Mutations in a two-helix minibinder designed against 5-formyltetrahydrofolate cyclo-ligase

Target, from a Gammaproteobacteria bacterium: MPTPLTTIPTNNRTRKKTRREVRARRRTLERSERRSSERAIVKNLRRMRAYQRARSVAVYFGIDGEVDLSPIVEHARSSGKSIFAPVLARNGLRFIEIGSHRALRRNRFGIPEPGHGKQMDPRRLDVVLTPLVAFDGCGNRLGMGKGYYDRSFRFLKRRTHWRKPKLVGVGFEFQRTDRLVPQRWDVPLWAAVTNTGIDYFEDTATNELLATEI

Starting binder, 65 residues: MKKSLEEKIEELYNELFQEFSNQLVYELEEAKKEGASDEELAEIVEEYFGMFNESIENQLDDLLS

Predicted complex (target, then binder):
């Protein structure tokens, strides 16, 4: 009998499988484990220098078992940072400032959005806390596959030197994978924060830049 | 009366096409201002088609599940 040919799955089929598996694990996370992991994530975010120095921070409102960033919103507000959240618009994401008591409305995906507020140009944000389904040790990120962050921050790919905003992925440690094959349009992370710590994916150029800018 | 599956699919395609088209036009205009070659512009278009197709496929999966 002839040996059957091995069919290599397309990258899109592999990404869909990874999304399905991670989302299922995330949804079934035991409550006490989730709470302790989220506390550790918040602690790691707060000690990150880029976050500490940021004047403008974009957050997201988690769905589908994503990390709860409410404690970071509270900390950023009390630290005098301007806080922005994504809003779906005709031409992609807009980033709108969230205030203390402003009403939030759910969009067609069930995600809370601010109704009114100052709009921020994505190029001017200091730190963008970025939702992810999976990430790897090279800073490749797999999102929900709707392309909103990749489109909104595509301008980062045309620049070859360090720039803001810094895209910081936030997730549980089990969302780490050792194999992502990036699509050409994927925008990589600057760092990722999990319950185990912080991974930086940018090279030493950032440290050299800070050393020369005293 | 509930919307048919066909109507839901058409609405999804129209919404995504409008979103992607608006952003693509903006991206092409910005790239032209920065002196992008015809080859670079074609790459932007190709990448946007790739993102659109992935987004459609994933959102159809969500709609049908």
């Amino acid at each position: 009998m002839p040996t059957p040919l091995t069919t290599i799955p397309t990258n899109n089929r592999t990404r869909k499988k990874t999304r399905r598996e991670v989302r299922a694990r995330r949804r079934t996370l035991e409550r006490s484990e989730r709470r302790s992991s989220e506390r550790a994530i918040v602690k790691n975010l707060r000690r990150m220098r880029a976050y500490q120095r940021a004047r403008s921070v974009a957050v997201y409102f988690g769905i589908d078992g994503e990390v709860d960033l409410s404690p970071i919103v509270e900390h950023a507000r009390s630290s005098g940072k301007s806080i922005f959240a994504p809003v779906l618009a005709r031409n992609g994401l807009r980033f709108i400032e969230i205030g203390s008591h402003r009403a939030l409305r759910r969009n067609r995906f069930g995600i809370p959005e601010p109704g009114h507020g100052k709009q921020m140009d994505p190029r001017r944000l200091d730190v963008v806390l970025t939702p992810l389904v999976a990430f790897d040790g090279c800073g490749n990120r797999l999102g929900m596959g709707k392309g909103y962050y990749d489109r909104s921050f595509r301008f980062l790919k045309r620049r070859t030197h360090w720039r803001k905003p810094k895209l910081v992925g936030v997730g549980f440690e089990f969302q780490r994978t050792d194999r992502l094959v990036p699509q050409r349009w994927d925008v990589p992370l600057w760092a990722a924060v999990t319950n185990t710590g912080i991974d930086y994916f940018e090279d030493t150029a950032t440290n050299e830049l800070l050393a020369t800018e005293i | 009366m509930k919307k048919s599956l066909e109507e839901k699919i058409e609405e999804l395609y129209n919404e995504l096409f409008q979103e992607f088209s608006n952003q693509l036009v903006y991206e092409l205009e910005e790239a032209k201002k920065e002196g992008a070659s015809d080859e670079e512009l074609a790459e932007i278009v190709e990448e946007y088609f790739g993102m659109f197709n992935e987004s459609i496929e994933n959102q159809l999966d969500d709609l049908l599940s």

The target site was rich in arginine and lysine. Binder helix 1 lay along target R90, N91, R108, Y148 and R151, while helix 2 ran from target R154 and R184 past W185 and K146 to K16. All structures and binding outcomes here were predicted, and none came from experiment. Each mutant was compared with the parent sequence, meaning the best design up to that point.

1. Q23→S shortened a helix 1 residue that had rested against target N91, G92 and R151 and hydrogen-bonded to R151. The predicted effect was positive, and the mutant became the parent sequence. Serine kept the bond to R151 and added one to the backbone of target R90, suggesting that a small polar group fitted well beside this loop.

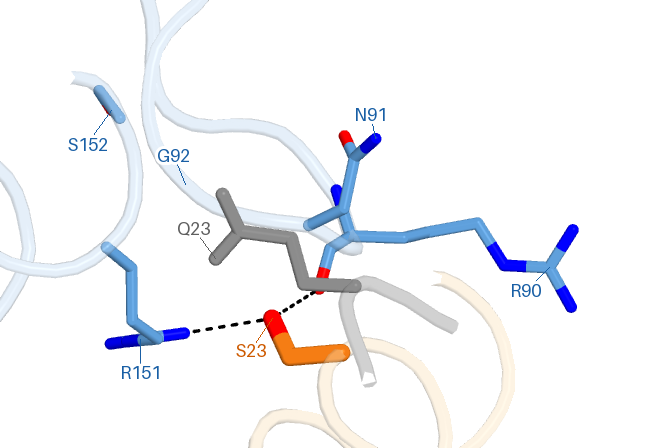
Q23→S near target R90, N91, G92 and R151, with the old side chain gray, the new one orange and target residues blue. The close-ups each come from a single predicted structure, whose polar contacts are dashed; the text counts only contacts that most of the models share.

2. F20→E and N22→D in helix 1 were combined with Q59→E in helix 2. The original residues had contacted target R151, R90, and F109 and K146, respectively. Together they had a strongly negative predicted effect. The mutant could not be placed reliably on the target, so the cause was unclear, but extra acids evidently did not guarantee a gain at this basic site.

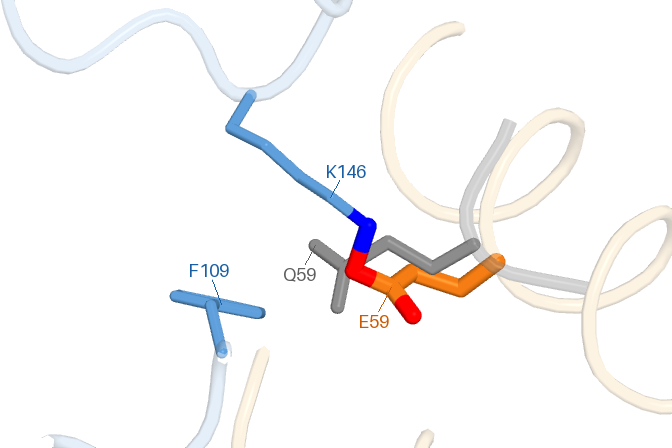
Q59→E with target F109 and K146.

3. E54→Q removed the charge from a helix 2 residue that had formed salt bridges with target R15 and R19 and touched N12 and W185. The predicted effect was negative. Glutamine retained only the W185 contact. Because the two side chains are nearly the same size, the lost charge pairing was the likely cause.

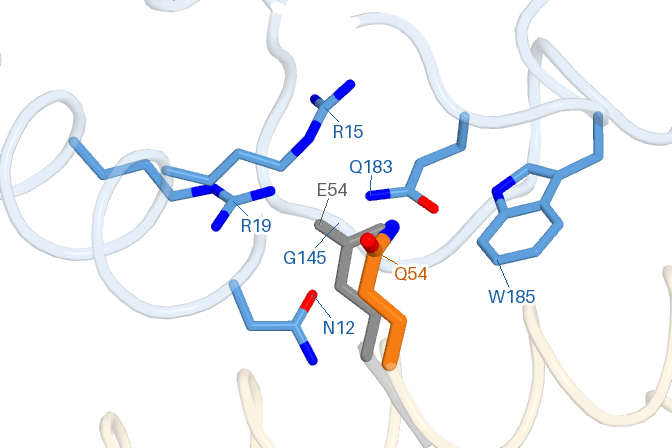
E54→Q among target N12, R15, R19 and W185.

4. E19→R and D62→A replaced an acid in each helix. Binder E19 had paired with target R108 and R151 and hydrogen-bonded to Y148, and D62 had paired with target R23 and K146. The predicted effect was strongly negative, and no dependable binding arrangement emerged. Lost salt bridges and repulsion of the new arginine were plausible causes, though the mutations were not separated.

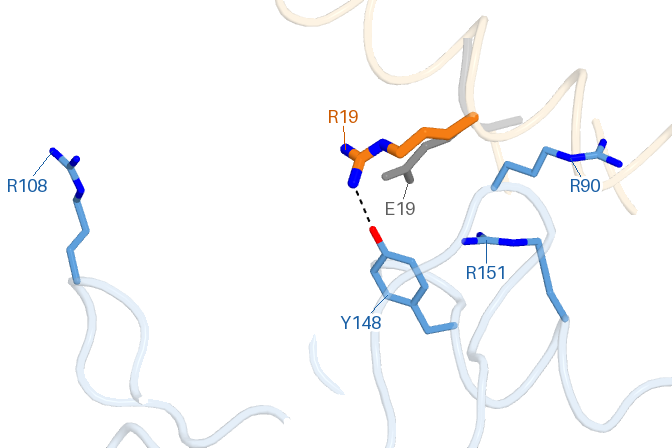
E19→R with target R90, R108, Y148 and R151.

5. This mutant carried F20→Y, S23→E, E54→N and Q59→E. In the parent sequence, F20 and S23 met target R151, E54 paired with target R15 and R19, and Q59 lay against target F109 and K146. The net predicted effect was negative. Binder Y20 gained hydrogen bonds to target R151 and the K146 backbone, while E23 and E59 formed salt bridges with target R151 and K146, respectively. Binder N54 kept only its contact with target W185, a loss that may have outweighed these gains.

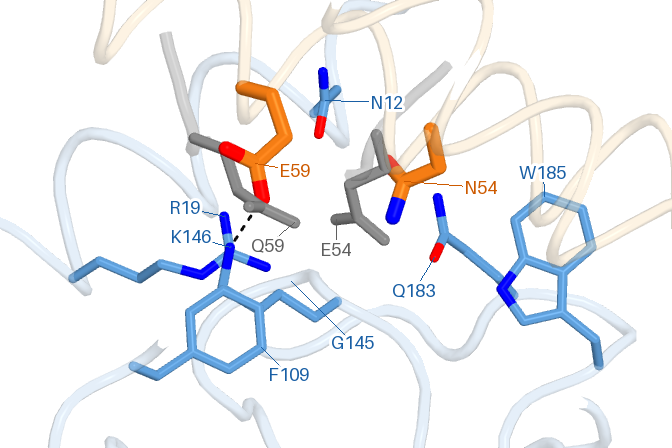
E54→N and Q59→E with target R19, F109, K146 and W185.

6. E27→D in helix 1 accompanied I44→W and E46→I in helix 2. E27 had formed a salt bridge with target R154, I44 had grazed the same arginine, and E46 had paired with target R184. The combination had a negative predicted effect. Tryptophan lay against target R154 and R158, but positions 27 and 46 lost their salt bridges. The added bulk apparently did not compensate, and may have crowded binder D27 away from target R154.

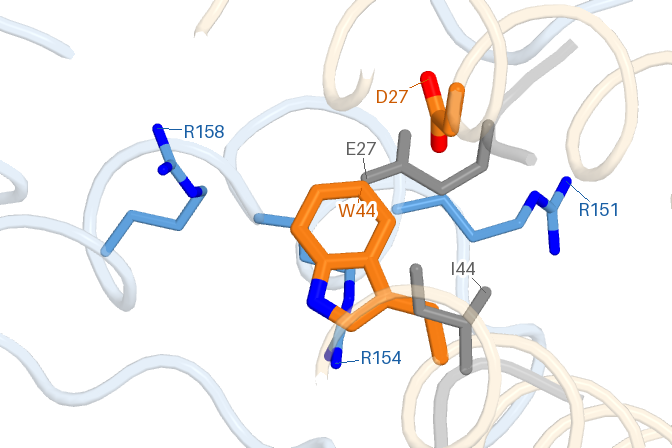
I44→W and E27→D beside target R151, R154 and R158.

7. Y26→A and E27→D shortened adjacent helix 1 residues that had contacted target N91 and R154, respectively. The predicted effect was neutral, and the parent sequence was retained. Alanine hardly reached N91, whereas aspartate paired with both R154 and R158 of the target. The tyrosine ring appeared dispensable in this combination.

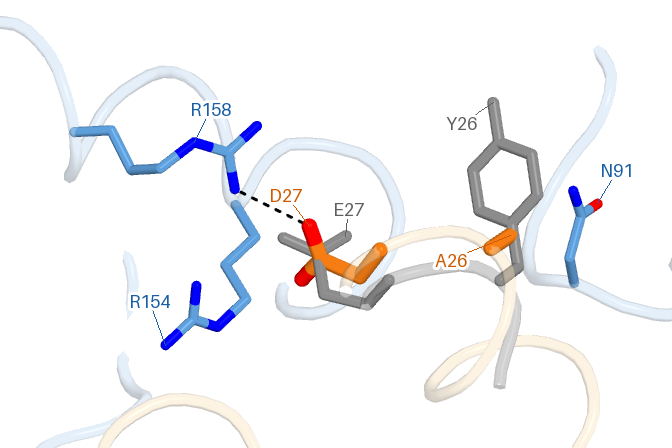
Y26→A and E27→D with target N91, R154 and R158.

8. S55→A and D61→G altered the later part of helix 2, where S55 had lightly touched target G145 and K146 and D61 had formed a salt bridge with target K16. A large negative predicted effect followed, and the binder's position became uncertain. Glycine removed a charge and tends to destabilize helices, making it the likelier cause, although neither mutation was tested alone.

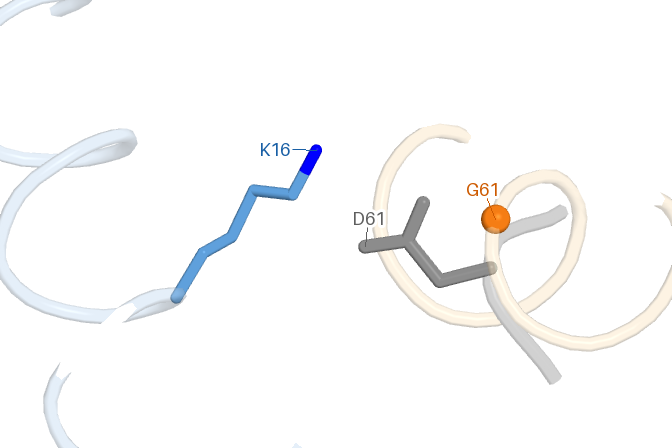
D61→G near target K16, with the mutant superimposed on the pose of the parent sequence.

9. E27→D was made alone, shortening the acid that had paired with target R154. The predicted effect was again neutral, and the mutation was not kept. Aspartate bridged target R154 and R158, so either acid seemed adequate. By implication, Y26→A had mattered little in mutant 7, and the decline in mutant 6 probably involved I44→W or E46→I.

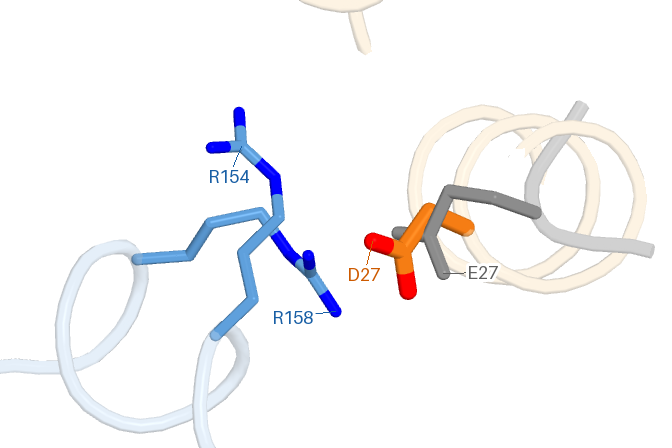
E27→D with target R154 and R158.

10. E15→R and A31→V were introduced in helix 1. E15 had formed a salt bridge with target R108, and A31 had made no lasting target contact. The predicted effect was positive, and both were carried forward. Valine reached target R158, and in helix 2, E57 regained a salt bridge with target K16 and N58 a hydrogen bond to the target G145 backbone. The new binder arginine lay against target R108 despite their like charges. Arginines can stack, but the contacts did not establish which mutation helped.

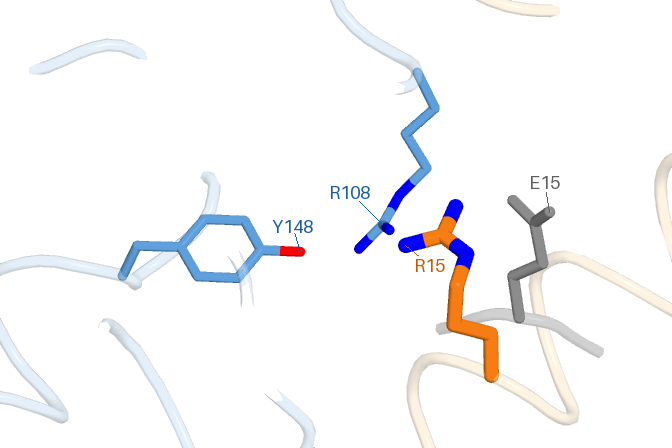
E15→R beside target R108 and Y148.

11. N53→L changed a helix 2 residue that had no persistent contact with the target. The predicted effect was negligible, and the parent sequence stood. Leucine also stayed clear of the target, which probably explained the indifference.

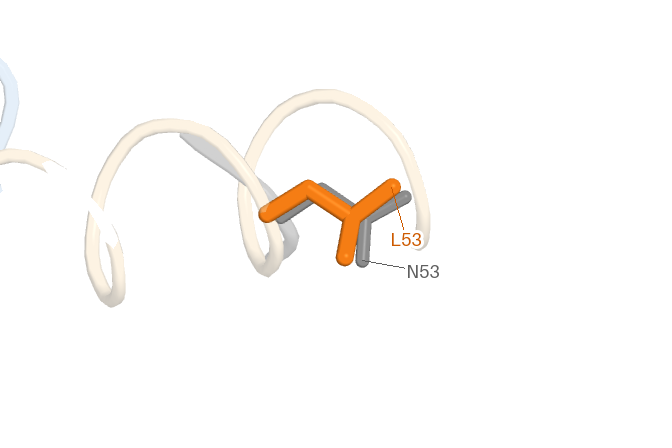
N53→L, with no target residue near enough to be drawn.

12. Q18→D, F20→H and N22→V in helix 1 were joined by E40→Q in helix 2. Q18 had brushed target R90, N22 had brushed R90 and N91, F20 had rested on target R151, and E40 had no stable contact. The set had a positive predicted effect and became the parent sequence. Aspartate formed a salt bridge with R90, histidine added a hydrogen bond to R151, and valine settled against N91, while Q40 stayed off the target. Closer engagement along helix 1 probably contributed, though no single mutation could be credited.

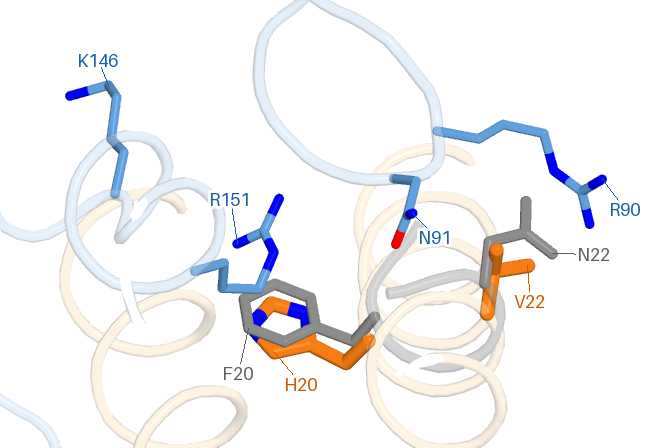
F20→H and N22→V with target R90, N91 and R151.

13. Q40→E, E46→D, G50→L and E54→K all fell in helix 2. Q40 had been away from the target, E46 had paired with target R184, and G50 had skimmed target W185. E54 had bonded to target R15, R19 and W185. The predicted effect was strongly negative. Binder D46 preserved its salt bridge, L50 contacted target W185, and E40 made no lasting contact. Binder K54 lost the salt bridges and hydrogen bond, and this charge reversal near target arginines was the most plausible cause.

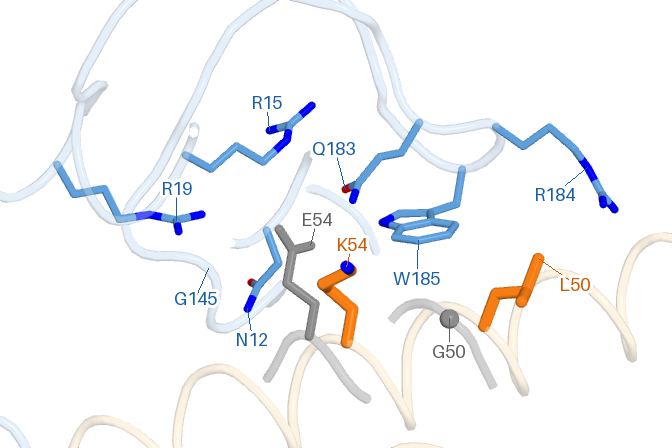
E54→K and G50→L with target R15, R19, R184 and W185.

14. E54→S and S55→Y replaced the acid paired with target R15 and R19 and its neighbor, which had hydrogen-bonded to the backbone of target K146. Their predicted effect was large and negative. Serine bonded to target N12 but formed no salt bridge. Tyrosine spread over target G145, K146 and G147 and bonded to D150, while binder H20 lost its hydrogen bond to target R151. The missing charge probably hurt again, and the large ring may have disturbed the fit.

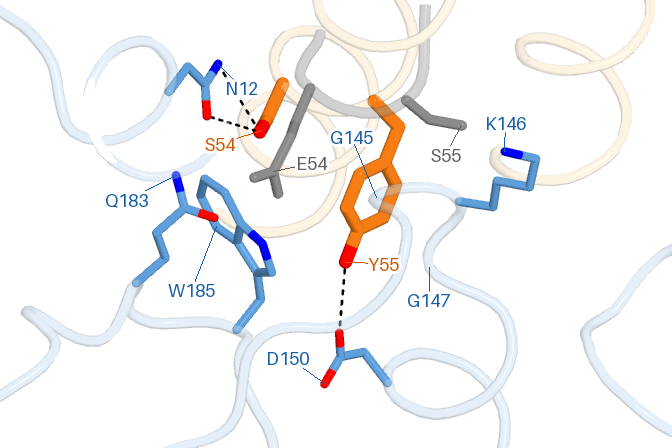
E54→S and S55→Y with target N12, K146, D150 and W185.

15. This mutant combined V22→S, S23→H and S55→V. V22 had rested on target N91, S23 had sat loosely by target R90 to G92 and R151, and S55 had bonded to the target K146 backbone. The predicted effect was negative. Serine bonded to R90, histidine bonded to the N91 backbone and contacted R151, and valine touched K146 without a hydrogen bond. Binder E19, M51 and E54 all lost contacts, possibly because the larger residue at position 23 shifted the binder.

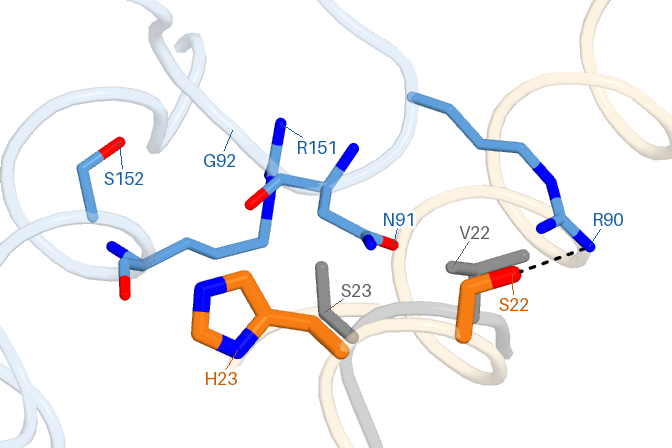
S23→H and V22→S beside target R90, N91, G92 and R151.

16. F49→V, N53→L and S55→V were made in helix 2. Only S55 had contacted the target steadily, at K146. The predicted effect proved positive, and all three entered the parent sequence. V49 and L53 remained off the interface, and V55 lay against target K146. Binder S23, E54 and N58 gained hydrogen bonds to target R151, Q183 and N12, respectively, although other contacts were lost, including that of E54 with target R19. The contacts offered no clear explanation, but valine at 55 was evidently tolerated, pointing to positions 22 and 23 in mutant 15.

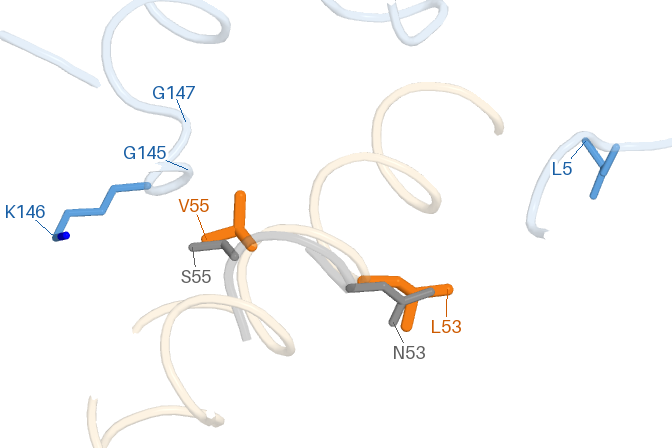
S55→V and N53→L with target L5, G145, K146 and G147.

17. D18→N and E30→D modified helix 1 acids that had formed salt bridges, D18 with target R90 and E30 with target R123 and R158. The predicted effect was strongly negative. Both replacements made only faint contact with those arginines. Asparagine lacked the charge and aspartate probably lacked the reach, but their separate costs were unknown.

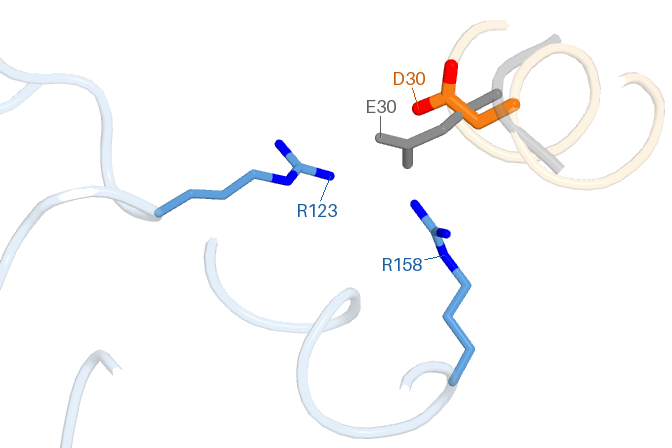
E30→D with target R123 and R158.

18. E47→D and E57→D shortened two helix 2 acids. E47 had paired with target R154 and R184, and E57 had paired with target K16 and hydrogen-bonded to N12. The predicted effect was neutral, so neither was adopted. The aspartates maintained these bonds, suggesting that charge mattered more than length here.

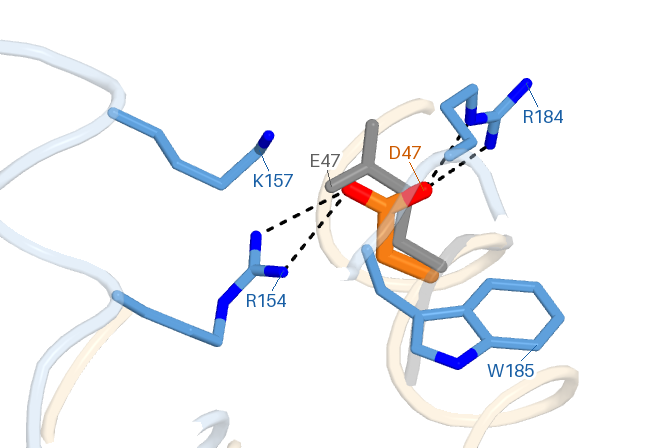
E47→D among target R154, K157, R184 and W185.

Mutant 16 was the best design overall, with a confidently modelled interface and a large predicted improvement over the start. It carried E15→R, Q18→D, F20→H, N22→V, Q23→S, A31→V, E40→Q, F49→V, N53→L and S55→V.

Final sequence: MKKSLEEKIEELYNRLFDEHSVSLVYELEEVKKEGASDEQLAEIVEEYVGMFLEVIENQLDDLLS

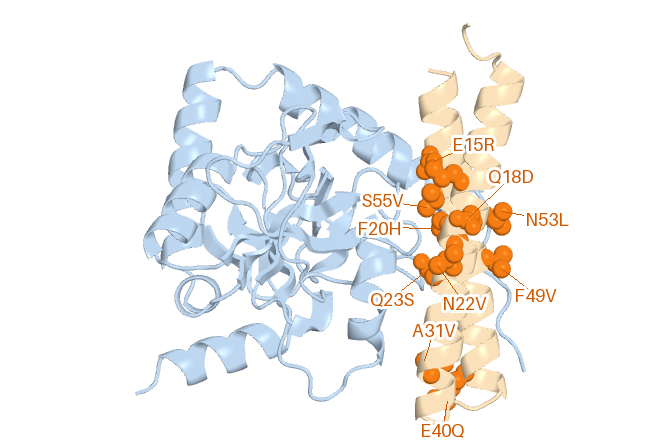
The final complex, with the target pale blue, the binder pale orange and side chains that differ from the start shown as orange spheres.

The predictions favored acids placed within reach of particular basic residues on the target. The evidence was clearest for binder E54, beside target R15 and W185, since every mutant replacing it fared worse. Combined mutations also supported keeping binder D18 at target R90, E19 at R108 and R151, E30 at R123 and R158, and D61 and D62 at K16 and K146. Either glutamate or aspartate served at binder positions 27, 47 and 57.

Between these charges, the predictions favored a small polar serine at binder position 23. They accommodated histidine at 20 against target R151, and valines at 22, 31 and 55 against target N91, R158 and K146. Changes to avoid were neutralizing or reversing E54 and, less certainly, reversing E19, neutralizing D18, shortening E30, placing glycine at 61, or adding bulk at 23, 44 or 55. Placement appeared to matter more than net charge, since the favored design held an arginine at binder position 15 directly beside target R108.